# Fitting a helical minibinder to a viral histone-like protein

A leucine in a loop between two target helices lay against three side chains of the starting binder. Around it ran a strip of mostly nonpolar surface, bordered by charged and polar groups. The target was a viral histone-like protein from a Planctomycetota bacterium, and the binder was 68 residues long.

Target sequence: MRLVSPEGKKGLRPMASKLKVTPAAKIRTKGSIYKDIATISELTRKQVVTVFDTLTEMMKSDLSKKGCGTFNLLGLAKMRTVIKPATKTRKGKNPFTGEEITIKAKPASRKVRIRAMKGLNEAV

Starting binder: MTFKEMLELLKKSDSSSPTAIATATNFAVTAILALISGKLSPEEREDAKELAKAAAKQLTKNKKKSDS

Co-folded model of the target and the binder:
Amino acid sequence: MRLVSPEGKKGLRPMASKLKVTPAAKIRTKGSIYKDIATISELTRKQVVTVFDTLTEMMKSDLSKKGCGTFNLLGLAKMRTVIKPATKTRKGKNPFTGEEITIKAKPASRKVRIRAMKGLNEAV
Amino acid sequence: MTFKEMLELLKKSDSSSPTAIATATNFAVTAILALISGKLSPEEREDAKELAKAAAKQLTKNKKKSDS
């Protein structure tokens, strides 16, 4: 490696690299995400956490039984609650013995599906 | 809508209502995303920082109030 940074004629400038998001080599942790956002935005980590916790609460509320079942995350991802239908008690066979068995009913359940929107798809 | 206009709307809102909380959250995330983009002019960057700080402060205040 040569004697100085790529910016050798000016030397290293504090803060310059921290004002820009660069691609990560591995999956970012939650803590590093908050730290980097706080640095770039000049907010405290606590302020960043509060904003994203409130956003999370809004998503959960809107996707719950009491909400509309849909959430648009700022044009990046669309989330939708979907219903997995109940199944009824039914007869089956023990695959080992061949004996008739009762397969228990399962109640309906709720799941969240997420799809990428234009805001993310344009980045790839 | 400019970041200055968003800040003025935020200041006029009833800070405790569900609508005000949603507005503050939306504005904070919008400002943060803009700051991260690296595409803001120097003036826009300062306005976005002011908006993000004001919105985050309001949400901290509302969270403390709801806990009590």

That leucine, target Leu43, met the binder's Ile32, Ala52 and Lys53. The binder's second helix also reached target Val51, Leu55 and Leu74, while its third formed salt bridges with target Glu42 and Asp53.

All structures and effects on binding were computed, with each modelled complex judged by its interface score rather than by experiment. Every step made replacements in the best binder so far, called the template.

## Valine in place of Ile32, phenylalanine in place of Lys53

With Val32 and Phe53, predicted affinity decreased. Valine, one carbon shorter than isoleucine, only grazed target Leu43, although Phe53 lay against target Leu43 and Gln47. Elsewhere, binder Leu59 left target Thr54, and binder Lys63 traded its salt bridge with target Asp53 for contact with target Thr50. Looser packing may have contributed, but neither replacement was isolated. The template was unchanged.

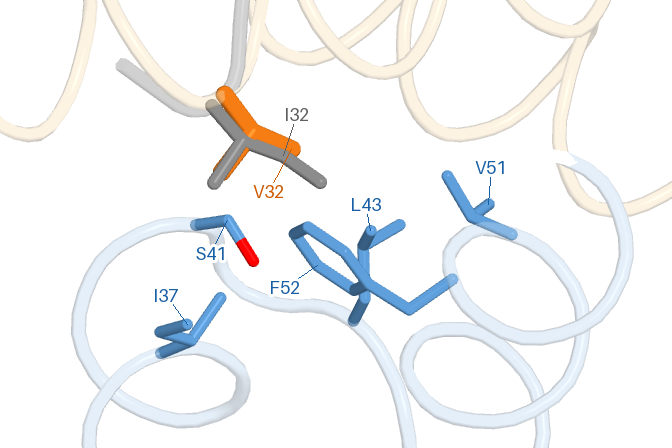
Valine in place of Ile32 near target Ile37, Ser41 and Leu43, with the old side chain gray, the new one orange and target residues blue. Only one of the repeated predictions is pictured each time, with dashes for its possible hydrogen bonds; the discussion ignores those that don't recur across predictions.

## Glycine in place of Ile32, valine in place of Ala56

The variant with Gly32 and Val56 was far inferior by the score and was discarded. No reliable complex emerged, so the cause could only be inferred. Glycine removed the side chain that had covered target Leu43 and tends to destabilize helices, while valine added branching where a small alanine had met target Gln47.

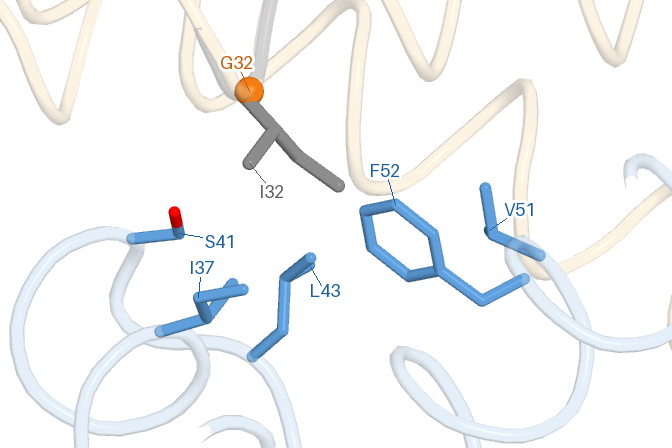
Glycine in place of Ile32, overlaid on the template's pose near target Ile37, Leu43 and Val51.

## Glycine in place of Lys49, aspartate in place of Ala52

Gly49 and Asp52 together were predicted to impair binding severely, and the binder's position became uncertain. Lys49 had formed a salt bridge with target Glu42, and Ala52 had rested on target Leu43. Removing that bridge and putting a carboxylate against a nonpolar side chain could each have been costly. Neither was kept.

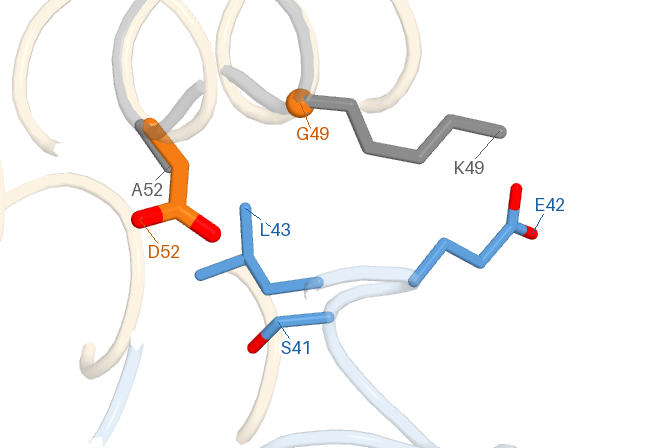
Glycine in place of Lys49 and aspartate in place of Ala52, overlaid on the template's pose beside target Glu42 and Leu43.

## Glutamine in place of Leu35, valine in place of Ile36

Introducing Gln35 and Val36 lowered predicted affinity, so the template stood. Glutamine still lay against target Ser41, and valine kept the contact with target Val21 while adding target Ile40. These contacts did not explain the decline.

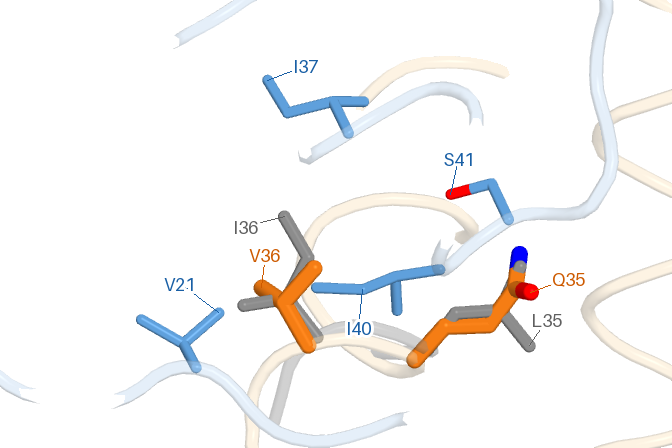
Glutamine in place of Leu35 and valine in place of Ile36, near target Val21, Ile40 and Ser41.

## Leucine in place of Val29, isoleucine in place of Leu35

Leu29 and Ile35 together were predicted to improve binding, and the variant became the template. Val29 had touched target Leu74, whereas the longer leucine settled against target Val51, Phe52 and Leu55. Ile35 met target Ser41 as before, and binder Ile36 lost target Val21. Fuller coverage of the hydrophobic patch was a plausible explanation, though Leu29 was not tested alone.

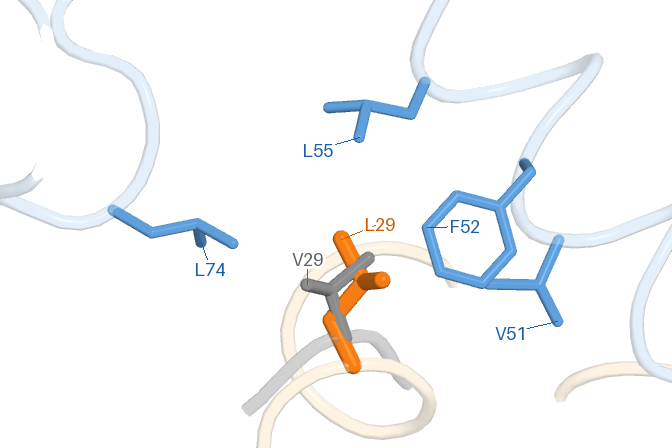
Leucine in place of Val29 among target Val51, Phe52, Leu55 and Leu74.

## Tyrosine in place of Ile21

Tyr21 proved inferior by the score and was dropped. Isoleucine had only brushed target Thr54, and the larger ring made similarly faint contact with target Met58. Elsewhere, binder Leu33, Ile35 and Ile36 gained contacts with target Leu74, Ile40 and Val21, respectively, which left the decline unexplained.

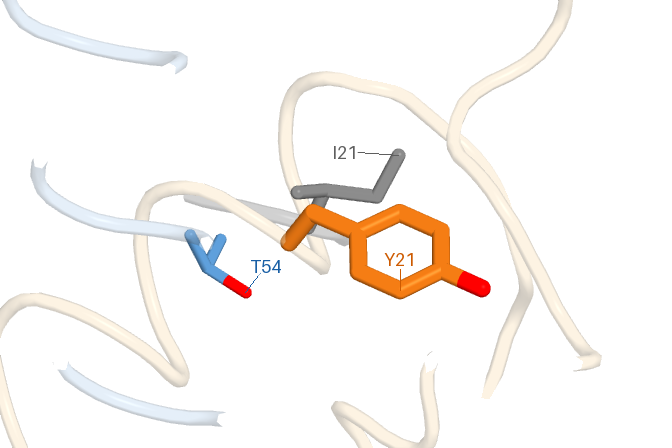
Tyrosine in place of Ile21 near target Thr54.

## Valine in place of Ile32, isoleucine in place of Leu59

With Val32 and Ile59, predicted affinity fell sharply, and no dependable binding arrangement was found. Ile32 had covered target Leu43, and Leu59 had lain across target Val51 and Thr54. Both new residues were hydrophobic, but valine was shorter and isoleucine branched nearer the backbone than leucine, so shape may have mattered at either position. The template was retained.

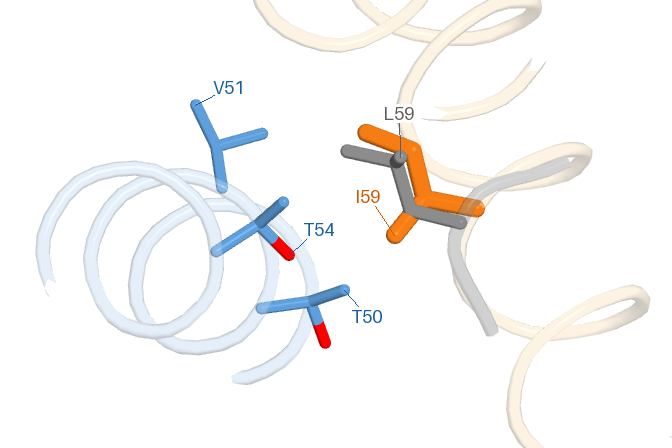
Isoleucine in place of Leu59 beside target Thr50, Val51 and Thr54.

## Leucine in place of Ile35, isoleucine in place of Thr60

Restoring Leu35 and introducing Ile60 increased predicted affinity, and both were carried forward. Thr60 had scarcely reached target Thr50, but isoleucine lay against target Lys46, Gln47 and Thr50. Such polar residues have carbon-rich portions that can support a nonpolar partner, and this probably helped, although the two replacements were not separated.

Leu35 kept the contact with target Ser41, and binder Ile36 regained target Val21. Binder Lys64 also came near target Lys46, a potentially repulsive pairing.

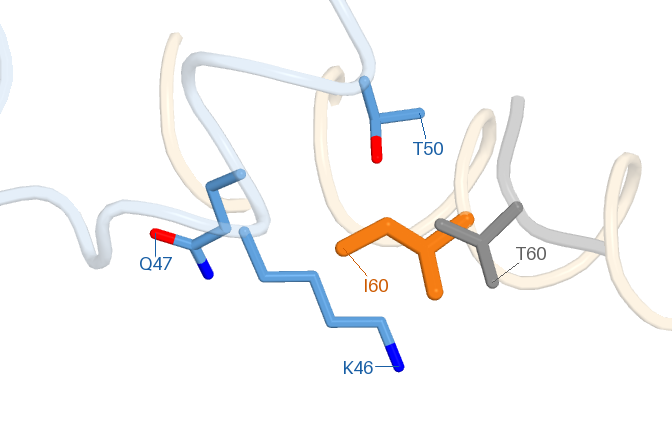
Isoleucine in place of Thr60 beside target Lys46, Gln47 and Thr50.

## Methionine in place of Leu29, valine in place of Ile32

The combination of Met29 and Val32 was far inferior by the score and was set aside. Methionine preserved leucine's contacts and added target Leu74, while binder Ile36 shifted from target Ile37 to Ile40. Val32 again made only marginal contact with target Leu43. Its recurrence in poorer variants suggested that this position needed isoleucine's reach, though methionine's flexibility could also have carried a cost.

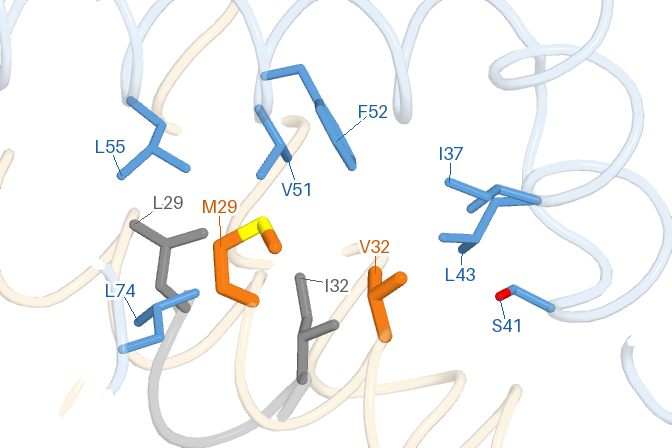
Methionine in place of Leu29 and valine in place of Ile32, near target Leu43, Val51, Phe52, Leu55 and Leu74.

## Valine in place of Leu35

Val35 left predicted affinity essentially unchanged, and the template kept leucine. The shorter side chain withdrew from target Ser41, only skimming it and target Ile40. Close packing at this position apparently contributed little.

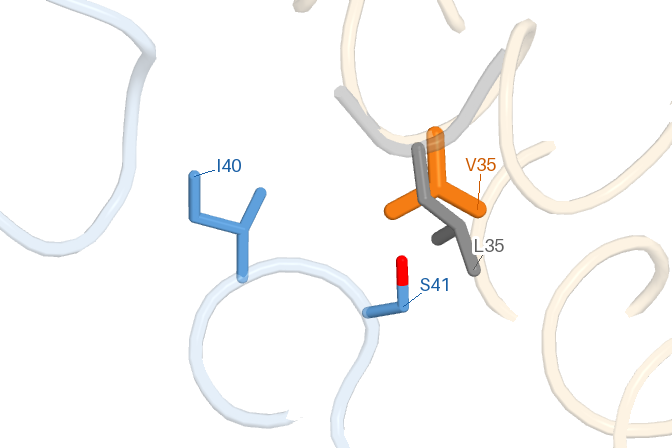
Valine in place of Leu35 near target Ile40 and Ser41.

## Phenylalanine in place of Leu59

Phe59 was predicted to impair binding greatly and was not adopted. The ring retained target Val51 and Thr54 and added Thr50, and binder Ile32 gained target Val51. However, binder Ile60 lost target Gln47, and binder Lys64 moved away from target Lys46. The rigid ring may have fitted less well than leucine and shifted the neighboring part of the helix.

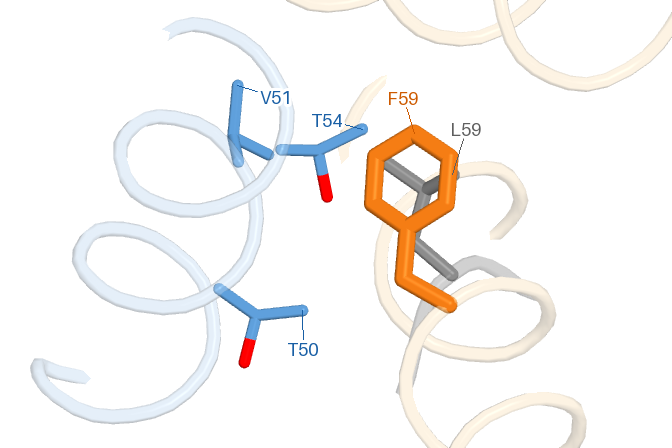
Phenylalanine in place of Leu59 beside target Thr50, Val51 and Thr54.

## Tyrosine in place of both Leu35 and Arg45

Tyr35 and Tyr45 brought a large decrease in predicted affinity, with no trustworthy complex. In the template, which was retained, Arg45 donated a hydrogen bond to the backbone of target Ile40 and formed a salt bridge with target Glu42. Tyrosine could not supply that charge, and a ring at position 35 might also have crowded target Ser41.

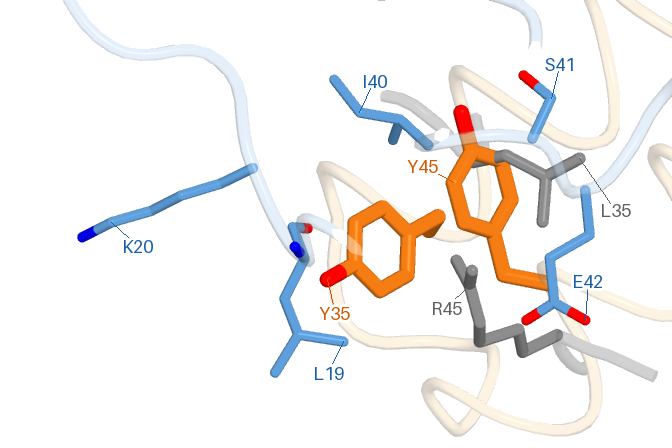
Tyrosine in place of Leu35 and Arg45, overlaid on the template's pose near target Ile40, Ser41 and Glu42.

## Aspartate in place of Leu35, leucine in place of Arg45

Asp35 with Leu45 was far inferior by the score, could not be placed with confidence, and was discarded. Leucine offered neither arginine's hydrogen bond nor its charge, and aspartate put a negative group near target Ser41, the neighbor of acidic Glu42. Both variants lacking Arg45 fared badly, but each also altered position 35, so arginine's importance remained an inference.

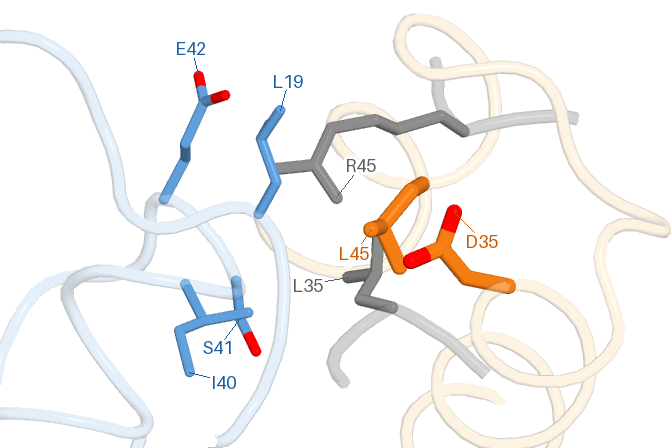
Aspartate in place of Leu35 and leucine in place of Arg45, overlaid on the template's pose near target Ile40, Ser41 and Glu42.

## Glutamate in place of Lys57

Glu57 was predicted to improve binding and entered the template. Lysine had made only glancing contact with target Gln47, whereas glutamate formed a hydrogen bond with it. A carboxylate is a good acceptor for glutamine's amide group, and this bond was the likely source of the gain.

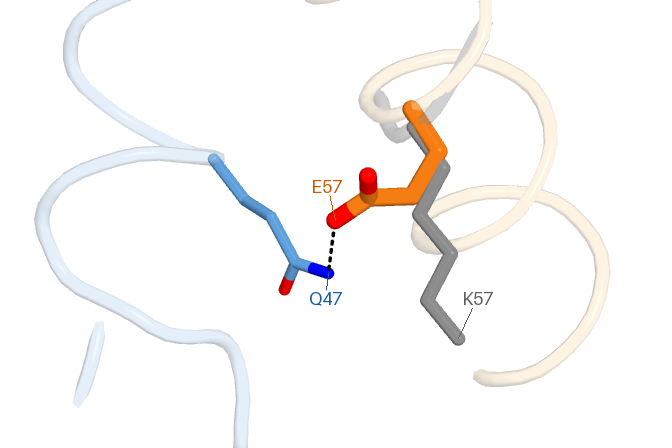
Glutamate in place of Lys57 beside target Gln47.

## Tyrosine in place of Ala28

With Tyr28, predicted affinity dropped steeply and the binder had no well-defined position. Alanine's methyl group had rested directly on target Val51, probably leaving too little room for an aromatic ring. The template kept alanine.

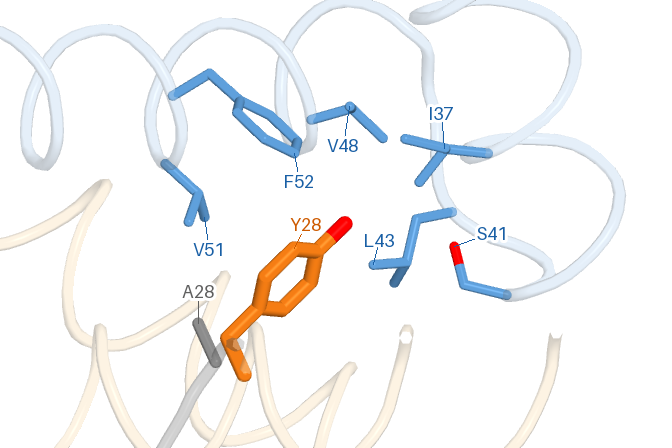
Tyrosine in place of Ala28, overlaid on the template's pose near target Leu43, Val48, Val51 and Phe52.

## Glutamine in place of both Ile60 and Lys64

Gln60 and Gln64 together were predicted to impair binding markedly, and neither was kept. Gln60 still met target Gln47 and Thr50 but lost Lys46. Gln64 removed the positive charge near target Lys46 and made no lasting contact. Binder Ile32 gained target Ile37, but the salt bridge from binder Arg45 to target Glu42 and the hydrogen bond from binder Glu57 to target Gln47 both disappeared. Any relief of repulsion was apparently outweighed by these losses.

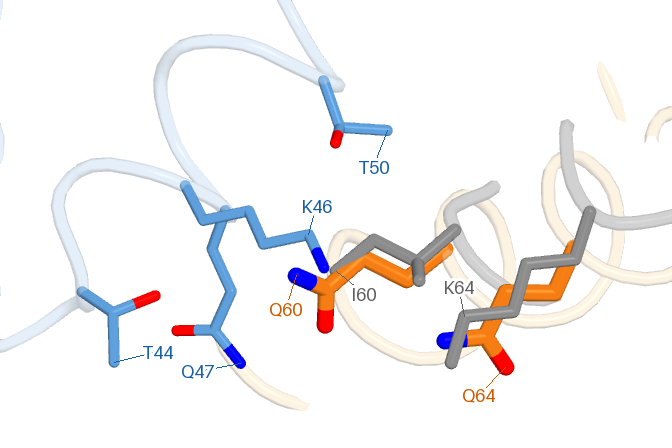
Glutamine in place of Ile60 and Lys64, near target Lys46, Gln47 and Thr50.

## Isoleucine in place of Lys53

Ile53 was about level with the template by the score, so lysine stayed. Both lay against target Leu43, suggesting that lysine's hydrocarbon stem already provided the useful contact. Binder Ile32 gained target Val51 and binder Ile36 moved from target Ile37 to Ile40, without evident benefit.

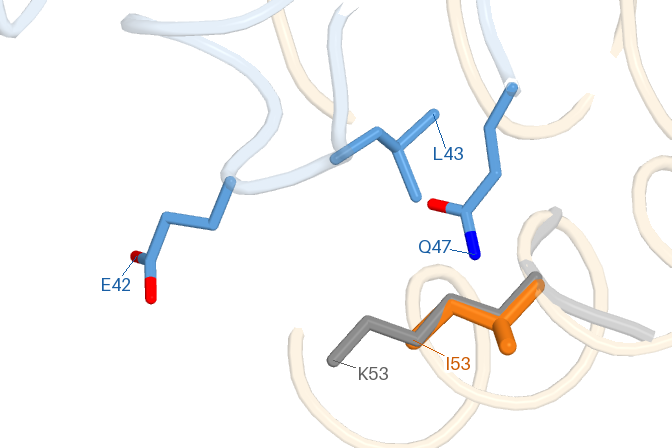
Isoleucine in place of Lys53 near target Glu42, Leu43 and Gln47.

## What the predictions favored at this site

The best design carried leucine in place of Val29, glutamate in place of Lys57 and isoleucine in place of Thr60. It was far superior to the starting binder by the score, and its interface was modelled with confidence.

Final binder: MTFKEMLELLKKSDSSSPTAIATATNFALTAILALISGKLSPEEREDAKELAKAAAEQLIKNKKKSDS

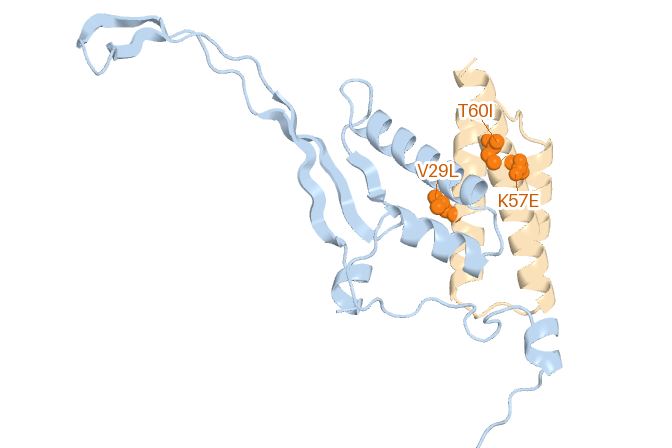
The final complex, with the target pale blue, the binder pale orange and side chains that differ from the start as orange spheres.

The predictions favored closely fitted aliphatic side chains on the binder: Leu29 against target Val51, Phe52 and Leu55, Ile32 against target Leu43, Leu59 across target Val51 and Thr54, and Ile60 along target Lys46, Gln47 and Thr50. Small Ala28 suited the close approach to target Val51. At the polar border, they favored Glu57 as an acceptor for target Gln47, and retention of Arg45 and Lys49 beside target Glu42. Binder position 35 tolerated valine, and position 53 isoleucine.

They argued against aromatic rings at binder positions 21, 28 and 59. Less certainly, since the evidence came from paired replacements, they disfavored shortening Ile32, making position 60 polar, enlarging Ala56, placing an acid at position 52, or removing the positive charges facing target Glu42. Added contacts alone did not ensure higher predicted affinity; the better designs matched side-chain shape and chemistry to the surface opposite.